The target was an acyl-CoA thioesterase from Mycobacteriaceae, with this sequence: MTHGNTGTHRSDVADFVVTRSVSTRWADIDLFGHMTASVYGQLFDTAINGWLVQEAGYEPERAGIIGVVAHYECDYHREVRFPEALTVGLRVDSIGRTSVTYHAALFGAAGPDGQPRHLAAEARWVHVYIDRLRRRPVEIPSELRAFLELTGDRR

The starting design was a 63-residue minibinder: GKPLFERRLRVQAPDGDIVDIRILVFPDRFDPTKYFAVVRLEYGDKIHVSSFVINEAEFEAIR

Backbone model:
Amino acid sequence: MTHGNTGTHRSDVADFVVTRSVSTRWADIDLFGHMTASVYGQLFDTAINGWLVQEAGYEPERAGIIGVVAHYECDYHREVRFPEALTVGLRVDSIGRTSVTYHAALFGAAGPDGQPRHLAAEARWVHVYIDRLRRRPVEIPSELRAFLELTGDRR
Amino acid sequence: GKPLFERRLRVQAPDGDIVDIRILVFPDRFDPTKYFAVVRLEYGDKIHVSSFVINEAEFEAIR
């Protein structure tokens, strides 16, 4: 009898409502065949912002209120290689008055036989929304808040 | 702000699956003749949320 709660772990790409494709680049490989930590950050940044632009109607060049990265932490589990088709799973962990915290997980390419994609890295990623002109934290716009809340709603 | 309109409905698709639809509508930030819709679709085990601008005729069709 080993019914641990498996519904709270986000270790499989299939558990993520939001997924984004990203790719490794030749230029990102160091002399030892590895990718540095900053490359992983760029992949997460690309996935999160790409999702907001494409699905939430976020237009950073026109917006008077913009999300900036206030903090992130990343845990590395498995190396990614070039070339490799990667997938970022994205979950809205919490929504504050001015901030949003995401859990983001980077998955490697699918194995042969349809095996699950391996977890390569995961991150806790914090955006703070600021007034572009005043450069002060402000409330998340109501329509964006609604988009994020509906994405986090598991019903 | 509070949305101008919100609606939740459940409809049966031709294949028998239930589609759960939630719609929220806000004023558009840039064009007072337009609106900004946030739509969540749940169909089977899939969820998709997207946002887009709609005009007044499209909003009337939703109401």

The binder laid its β-sheet against a largely helical site. Its strands covered the target helix bearing E143, A146, F147 and L150, and reached D153 and R155 in the tail beyond. The fourth strand ran alongside target E55 and A56, while a binder loop touched target R62.

All structures and binding outcomes described here were predicted by computer, not measured. Each round edited the parent sequence, meaning the best binder up to that point, and was compared with it.

## Round 1: positions 38 and 40

Two edits on the third strand, V to Y at position 38 and R to Y at position 40, greatly reduced predicted binding. V38 had rested on target F147, and R40 had lain against target L150 while hydrogen bonding to the backbone of L150 and D153. The variant could not be placed reliably on the target. Crowding by the rings or loss of arginine's bonds may have been responsible, but the effects could not be separated. Neither edit was kept.

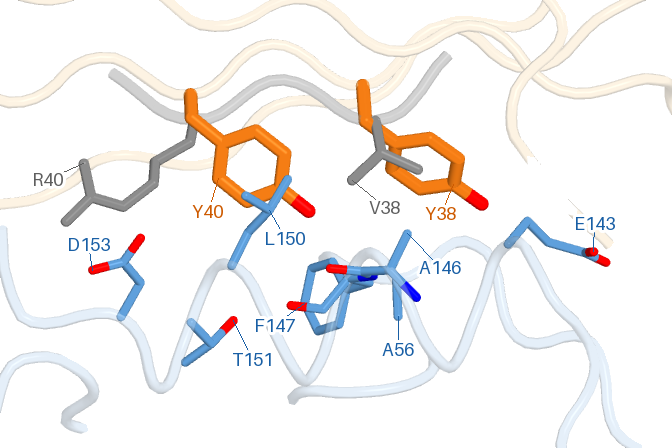
V to Y at 38 and R to Y at 40, overlaid on the parent's pose, with old side chains gray, new ones orange and target residues, including F147, L150 and D153, blue. Throughout, dashed lines are the polar contacts of just the one model drawn; the text follows the consensus of the predictions, so the two can differ.

## Round 2: position 24

With L to D at position 24, the design scored far below the parent sequence. L24, on the second strand, had made a nonpolar contact with target L150, and the variant had no dependable bound structure. Burying a carboxylate against a leucine costs it water without supplying a polar partner, which probably explained the drop. L24 stayed.

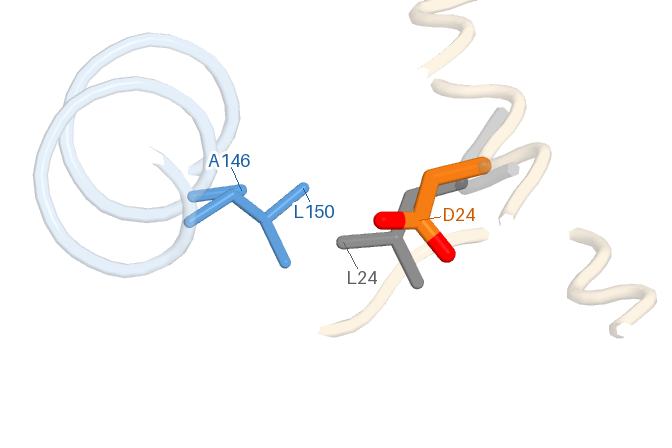
L to D at 24, overlaid on the parent's pose, with target A146 and L150.

## Round 3: position 30

Changing F to Y at position 30 improved predicted binding. Both rings leaned on target R62 from a binder loop, so the local contacts did not explain the gain. Farther away, binder S50 gained a hydrogen bond to target E55 and binder S51 gained one to its backbone, while binder H48 lost its bond to that residue. Y30 entered the parent sequence.

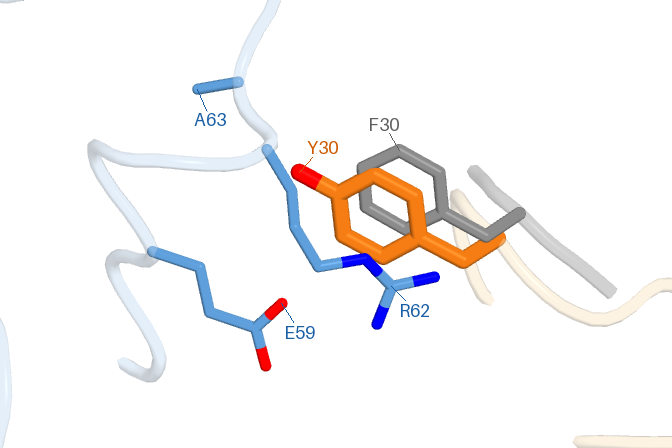
F to Y at 30, with target E59, R62 and A63.

## Round 4: position 50

The edit S to K at position 50, on the fourth strand, was predicted to bind better. Serine had hydrogen bonded to target E55. Lysine formed a salt bridge with it and also reached the backbone of target Q54, although binder S51 gave up its recently gained bond. A long, positively charged side chain appeared to suit this acidic edge of the site, and K50 was carried forward.

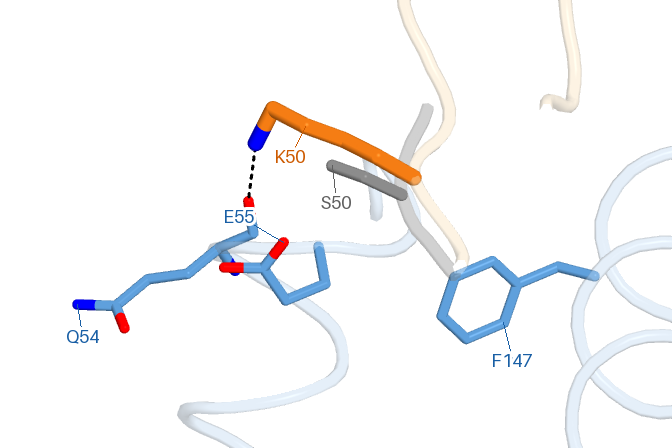
S to K at 50, with target Q54, E55 and F147.

## Round 5: position 47

Replacing I with Y at position 47 gave a design that scored above the parent sequence. Isoleucine, also on the fourth strand, had touched target V17. Tyrosine preserved that contact, extended to target T151 and hydrogen bonded to its backbone. Combining a broad ring with a polar tip likely outweighed the loss of a contact between binder V38 and target L150. Y47 was adopted.

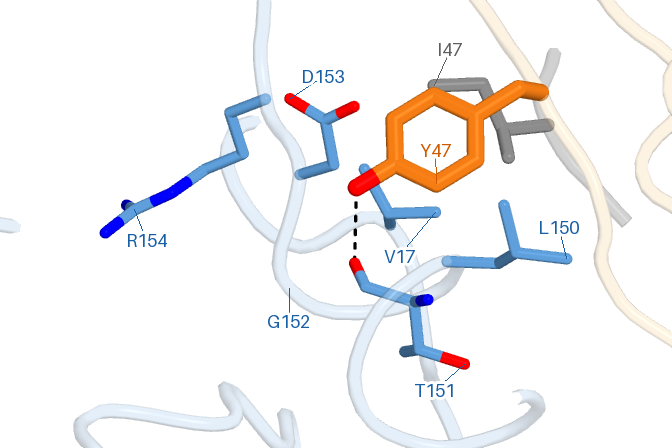
I to Y at 47, with target V17, T151 and R154.

## Round 6: position 40

Predicted binding fell sharply with R to H at position 40. Histidine still touched target L150, but arginine's hydrogen bonds to the backbone of L150 and D153 disappeared, as did the salt bridge from binder R22 to target D153. New contacts, including a salt bridge from binder E42 to target R154, did not compensate. Arginine's reach and hydrogen bond donors seemed important for holding the end of the target helix, and R40 remained.

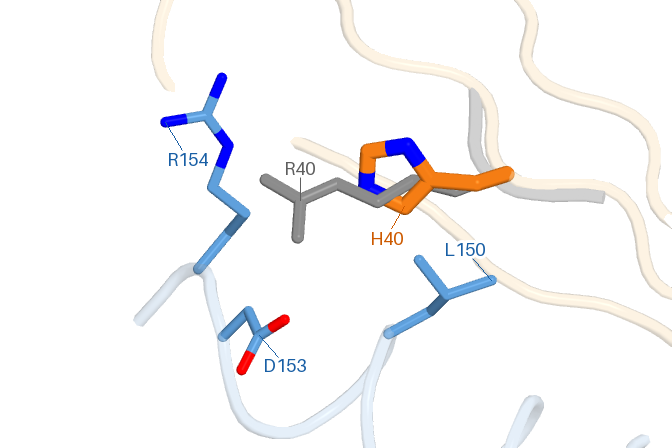
R to H at 40, with target L150, D153 and R154.

## Round 7: position 36

An edit of F to L at position 36, on the third strand, left predicted binding essentially unchanged. Phenylalanine had touched target G57 and E143, whereas leucine reached only E143. Elsewhere, binder Y30 and K50 gained contacts, while binder R22 lost its salt bridge and V38 lost touch with target A146. The ring appeared dispensable, but the parent sequence kept F36 in the absence of a gain.

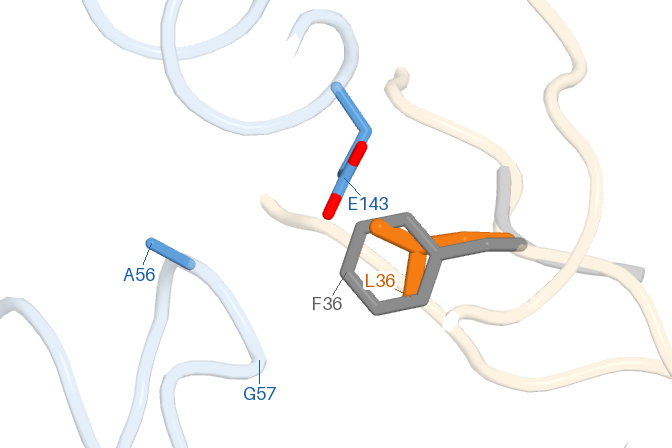
F to L at 36, with target A56, G57 and E143.

## Round 8: positions 36 and 42

Together, F to V at position 36 and E to Q at position 42 improved predicted binding. Valine kept the contact with target E143 and gave up G57. Farther along the third strand, E42 had formed a salt bridge with target R155, which neutral glutamine only grazed. Meanwhile, binder R40 gained a hydrogen bond to the R155 backbone, binder V38 reached target E143, and binder Y30 reached target A63.

The interface may have settled into a better fit, though neither edit could be credited alone. Both were carried forward.

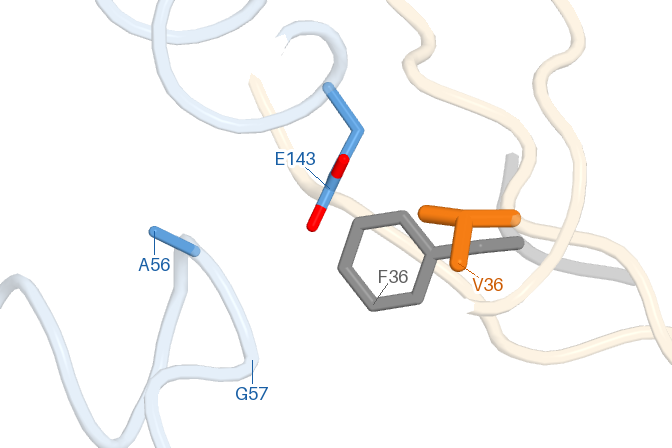
F to V at 36, with target A56, G57 and E143.

## Round 9: position 24

The variant with L to M at position 24 scored about level with the parent sequence. Methionine lay against target A146 instead of L150, one helical turn away. Trading one nonpolar contact for another seemed to cost little, in contrast to introducing aspartate. L24 was retained.

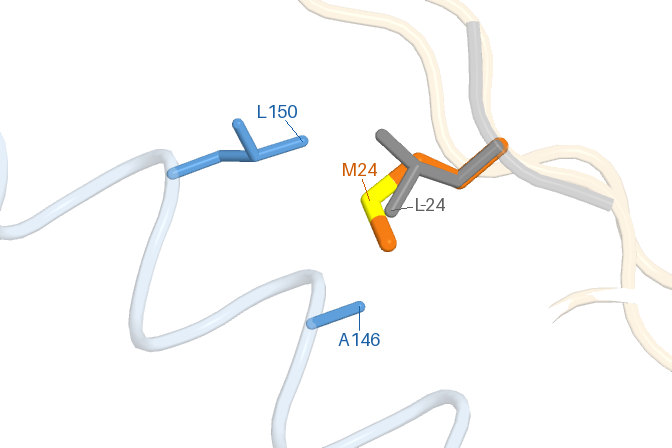
L to M at 24, with target A146 and L150.

## Round 10: position 1

Changing G to S at position 1 made no appreciable difference to predicted binding. Both residues hydrogen bonded to target S142 through the binder's backbone, so the added side chain presumably had little to contribute. G1 stayed.

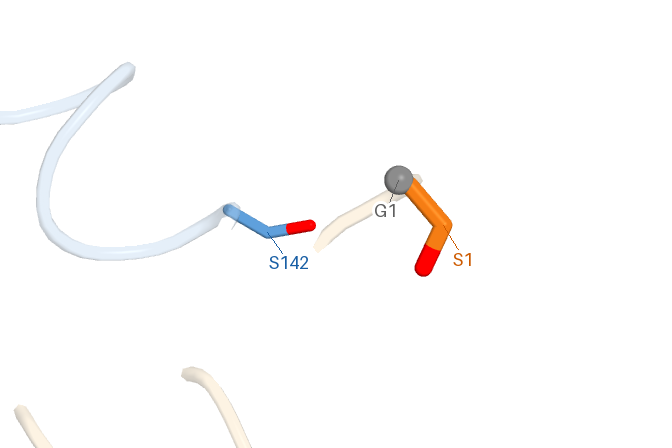
G to S at 1, with target S142.

## Round 11: position 50

With K to F at position 50, the design was predicted to bind worse. Lysine had lain along target E55, paired with its charge and bonded to the backbone of target Q54. Phenylalanine merely brushed target E55 and F147. As in round 4, the result suggested that this position benefited from a positive charge able to donate hydrogen bonds. K50 was kept.

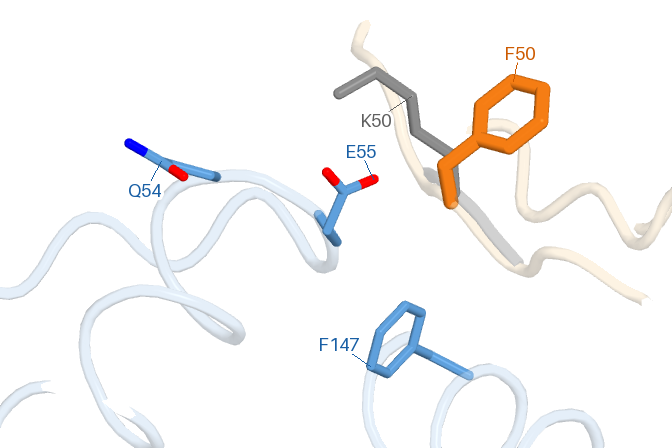
K to F at 50, with target Q54, E55 and F147.

## Round 12: positions 26 and 49

The pairing of F to N at position 26 with V to T at position 49 scored far below the parent sequence. On the second strand, asparagine kept phenylalanine's contacts with target S142 and E143 but lost A146. On the fourth, threonine still touched target F147 and hydrogen bonded to T151, but lost valine's packing against L150 and T151. Other contacts shifted, and binder G1 lost its bond to target S142.

Both edits put polar groups where nonpolar side chains had covered the target helix. That was a plausible cause, though their shares were unknown, and both were discarded.

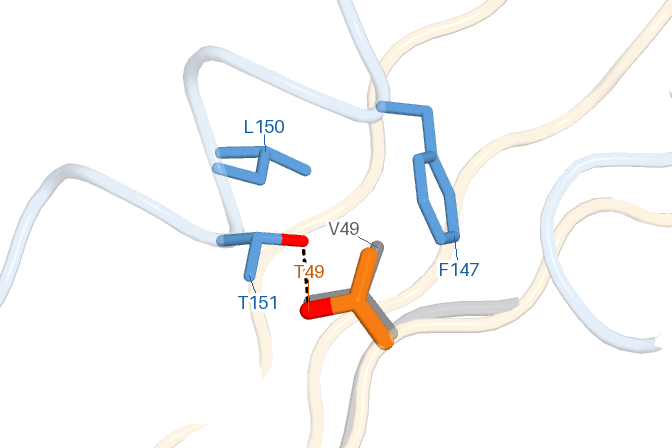
V to T at 49, with target F147, L150 and T151.

## Round 13: position 49

On its own, V to A at position 49 greatly reduced predicted binding. Valine had spanned target F147, L150 and T151, while alanine touched only F147. Binder R40 also lost its hydrogen bonds to the backbone of target L150 and R155, and binder Y47 lost its bond to target T151. Valine's branched side chain apparently filled this hydrophobic patch and helped seat its neighbors, so V49 remained.

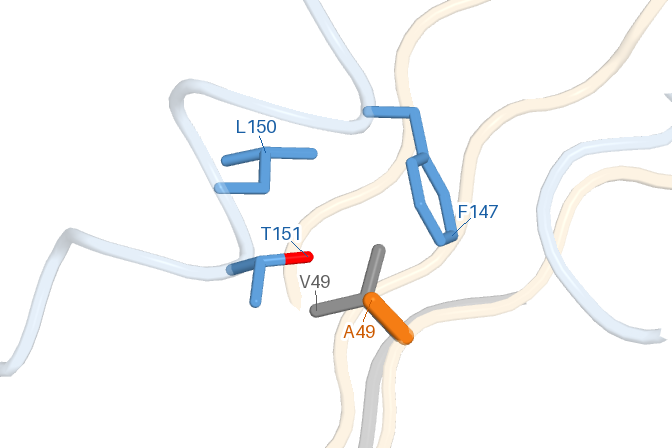
V to A at 49, with target F147, L150 and T151.

## Round 14: position 22

Predicted binding was reduced by R to K at position 22, on the second strand. Lysine still lay against target L150 but lacked arginine's salt bridge to target D153, and a new bond from binder R8 to the target R155 backbone did not make up the difference. Charge alone seemed insufficient, perhaps because arginine's longer, broader tip met the aspartate more easily. R22 was retained.

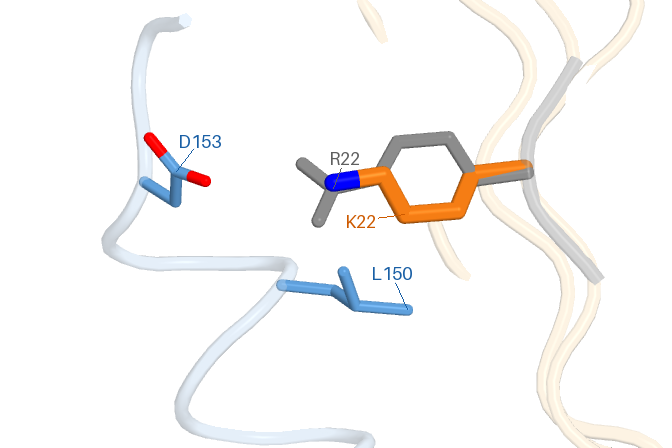
R to K at 22, with target L150 and D153.

## Round 15: position 24

Swapping L for I at position 24 left predicted binding about the same. Isoleucine rested on target L150 just as leucine had. Taken with the methionine and aspartate results, this suggested that nonpolar character mattered more here than exact shape. The parent sequence kept L24.

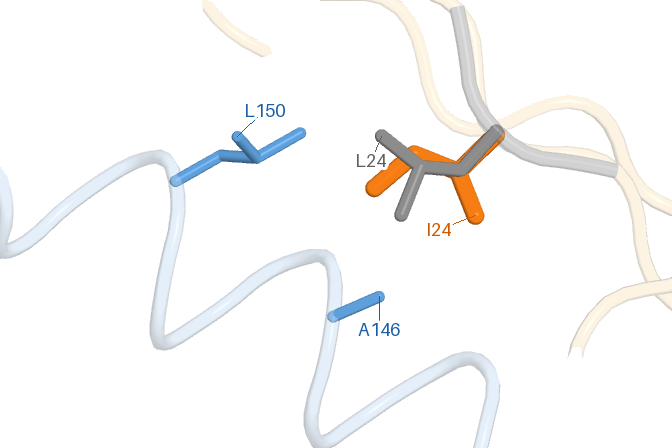
L to I at 24, with target A146 and L150.

## Round 16: position 36

The edit V to H at position 36 scored on a par with the parent sequence. Histidine maintained the contact with target E143. Binder R22 lost its salt bridge, and binder R29 and Y30 lost packing against target E143 and R62, respectively, so the contacts did not readily explain the level result. Position 36 again looked tolerant, and V36 stayed.

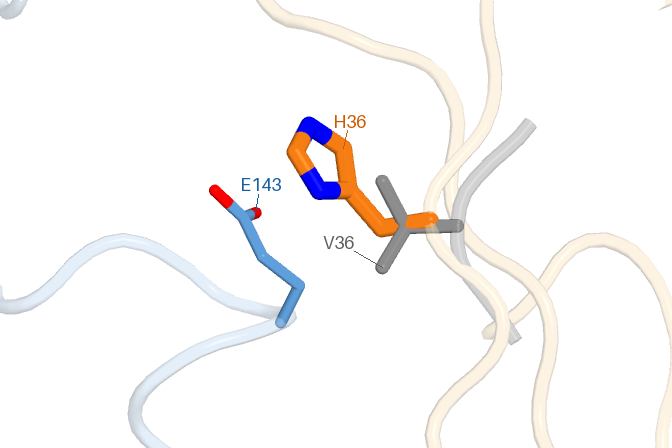
V to H at 36, with target E143.

## Round 17: position 22

A design carrying R to L at position 22 was predicted to bind worse. Leucine preserved the contact with target L150 but could not pair with D153. Binder R40 lost its backbone bonds to both residues and binder V49 lost target T151, although binder Y47 gained a bond to the D153 backbone.

The salt bridge had also vanished in rounds 7 and 16 without a net penalty, so arginine's value may have extended beyond that one link. R22 was kept.

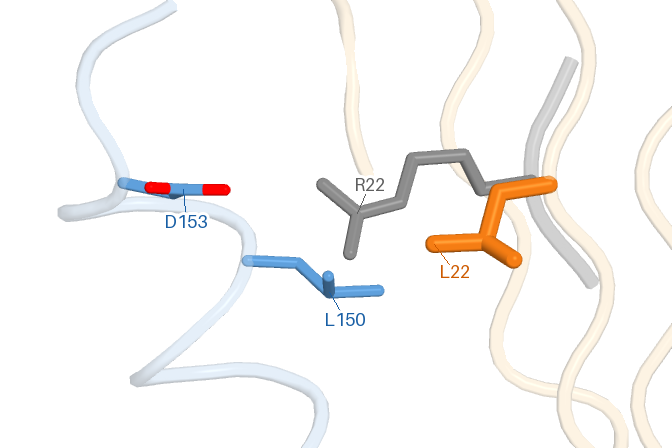
R to L at 22, with target L150 and D153.

## Round 18: positions 22 and 26

Combining R to F at position 22 with F to K at position 26 sharply reduced predicted binding. No trustworthy bound arrangement emerged. The edits removed both the arginine that paired with target D153 and the ring that covered target S142, E143 and A146. Either loss could have contributed, and neither edit was adopted.

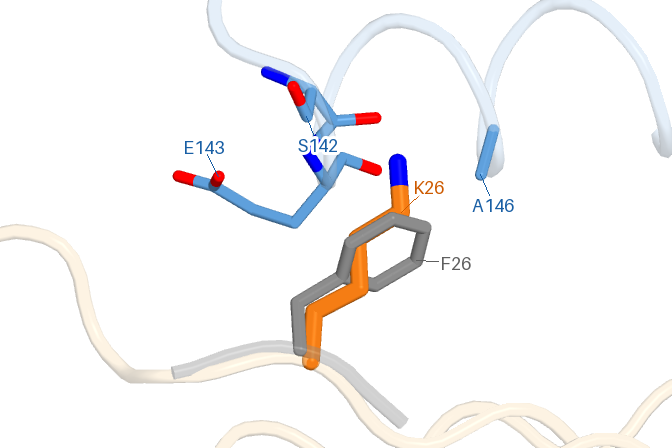
F to K at 26, overlaid on the parent's pose, with target S142, E143 and A146.

## Round 19: position 30

With Y to P at position 30, the variant scored below the parent sequence. Proline touched target R62 but lost tyrosine's contact with A63, and neighboring binder R29 no longer packed against target E143. Proline offers less surface and restricts the backbone, either of which may have impaired the loop's fit. Y30 remained.

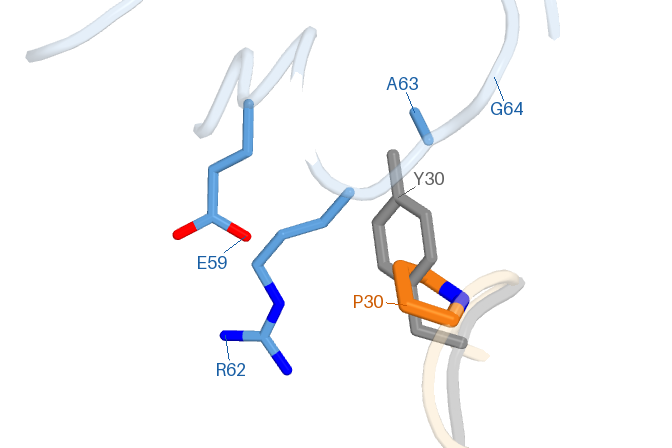
Y to P at 30, with target E59, R62 and A63.

## The resulting design

The best design overall was the one from round 8: GKPLFERRLRVQAPDGDIVDIRILVFPDRYDPTKYVAVVRLQYGDKYHVKSFVINEAEFEAIR

It carried Y30, V36, Q42, Y47 and K50. It was predicted to bind far better than the starting design, and its interface was modelled with confidence.

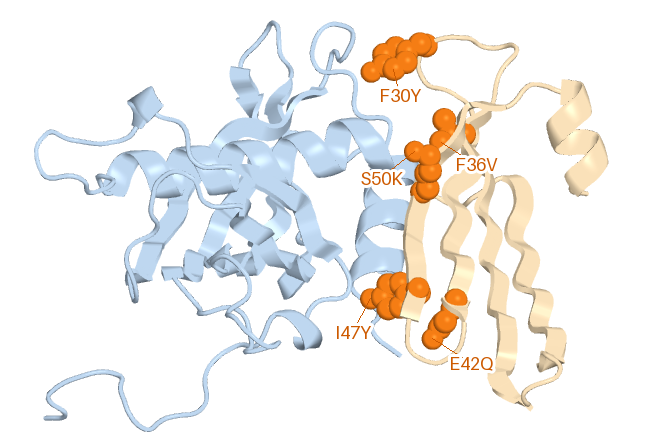
The final complex, with the target pale blue, the binder pale orange and side chains that differ from the start as orange spheres.

The predictions favored nonpolar cover for the target helix around A146, F147 and L150, with valine at binder position 49 and leucine, isoleucine or methionine at 24. Binder F26 and V38 completed that cover, although they were only changed alongside other residues. Around it, the predictions favored side chains that reached polar partners: arginines at 22 and 40 for target D153 and the nearby backbone, lysine at 50 for target Q54 and E55, and tyrosine at 47 for target V17 and T151. Tyrosine was also preferred at 30, against target R62 and A63, while positions 1 and 36 tolerated the substitutions tried.

The predictions argued against an acidic residue at 24, a smaller side chain at 49, replacing either arginine, phenylalanine at 50 and proline at 30.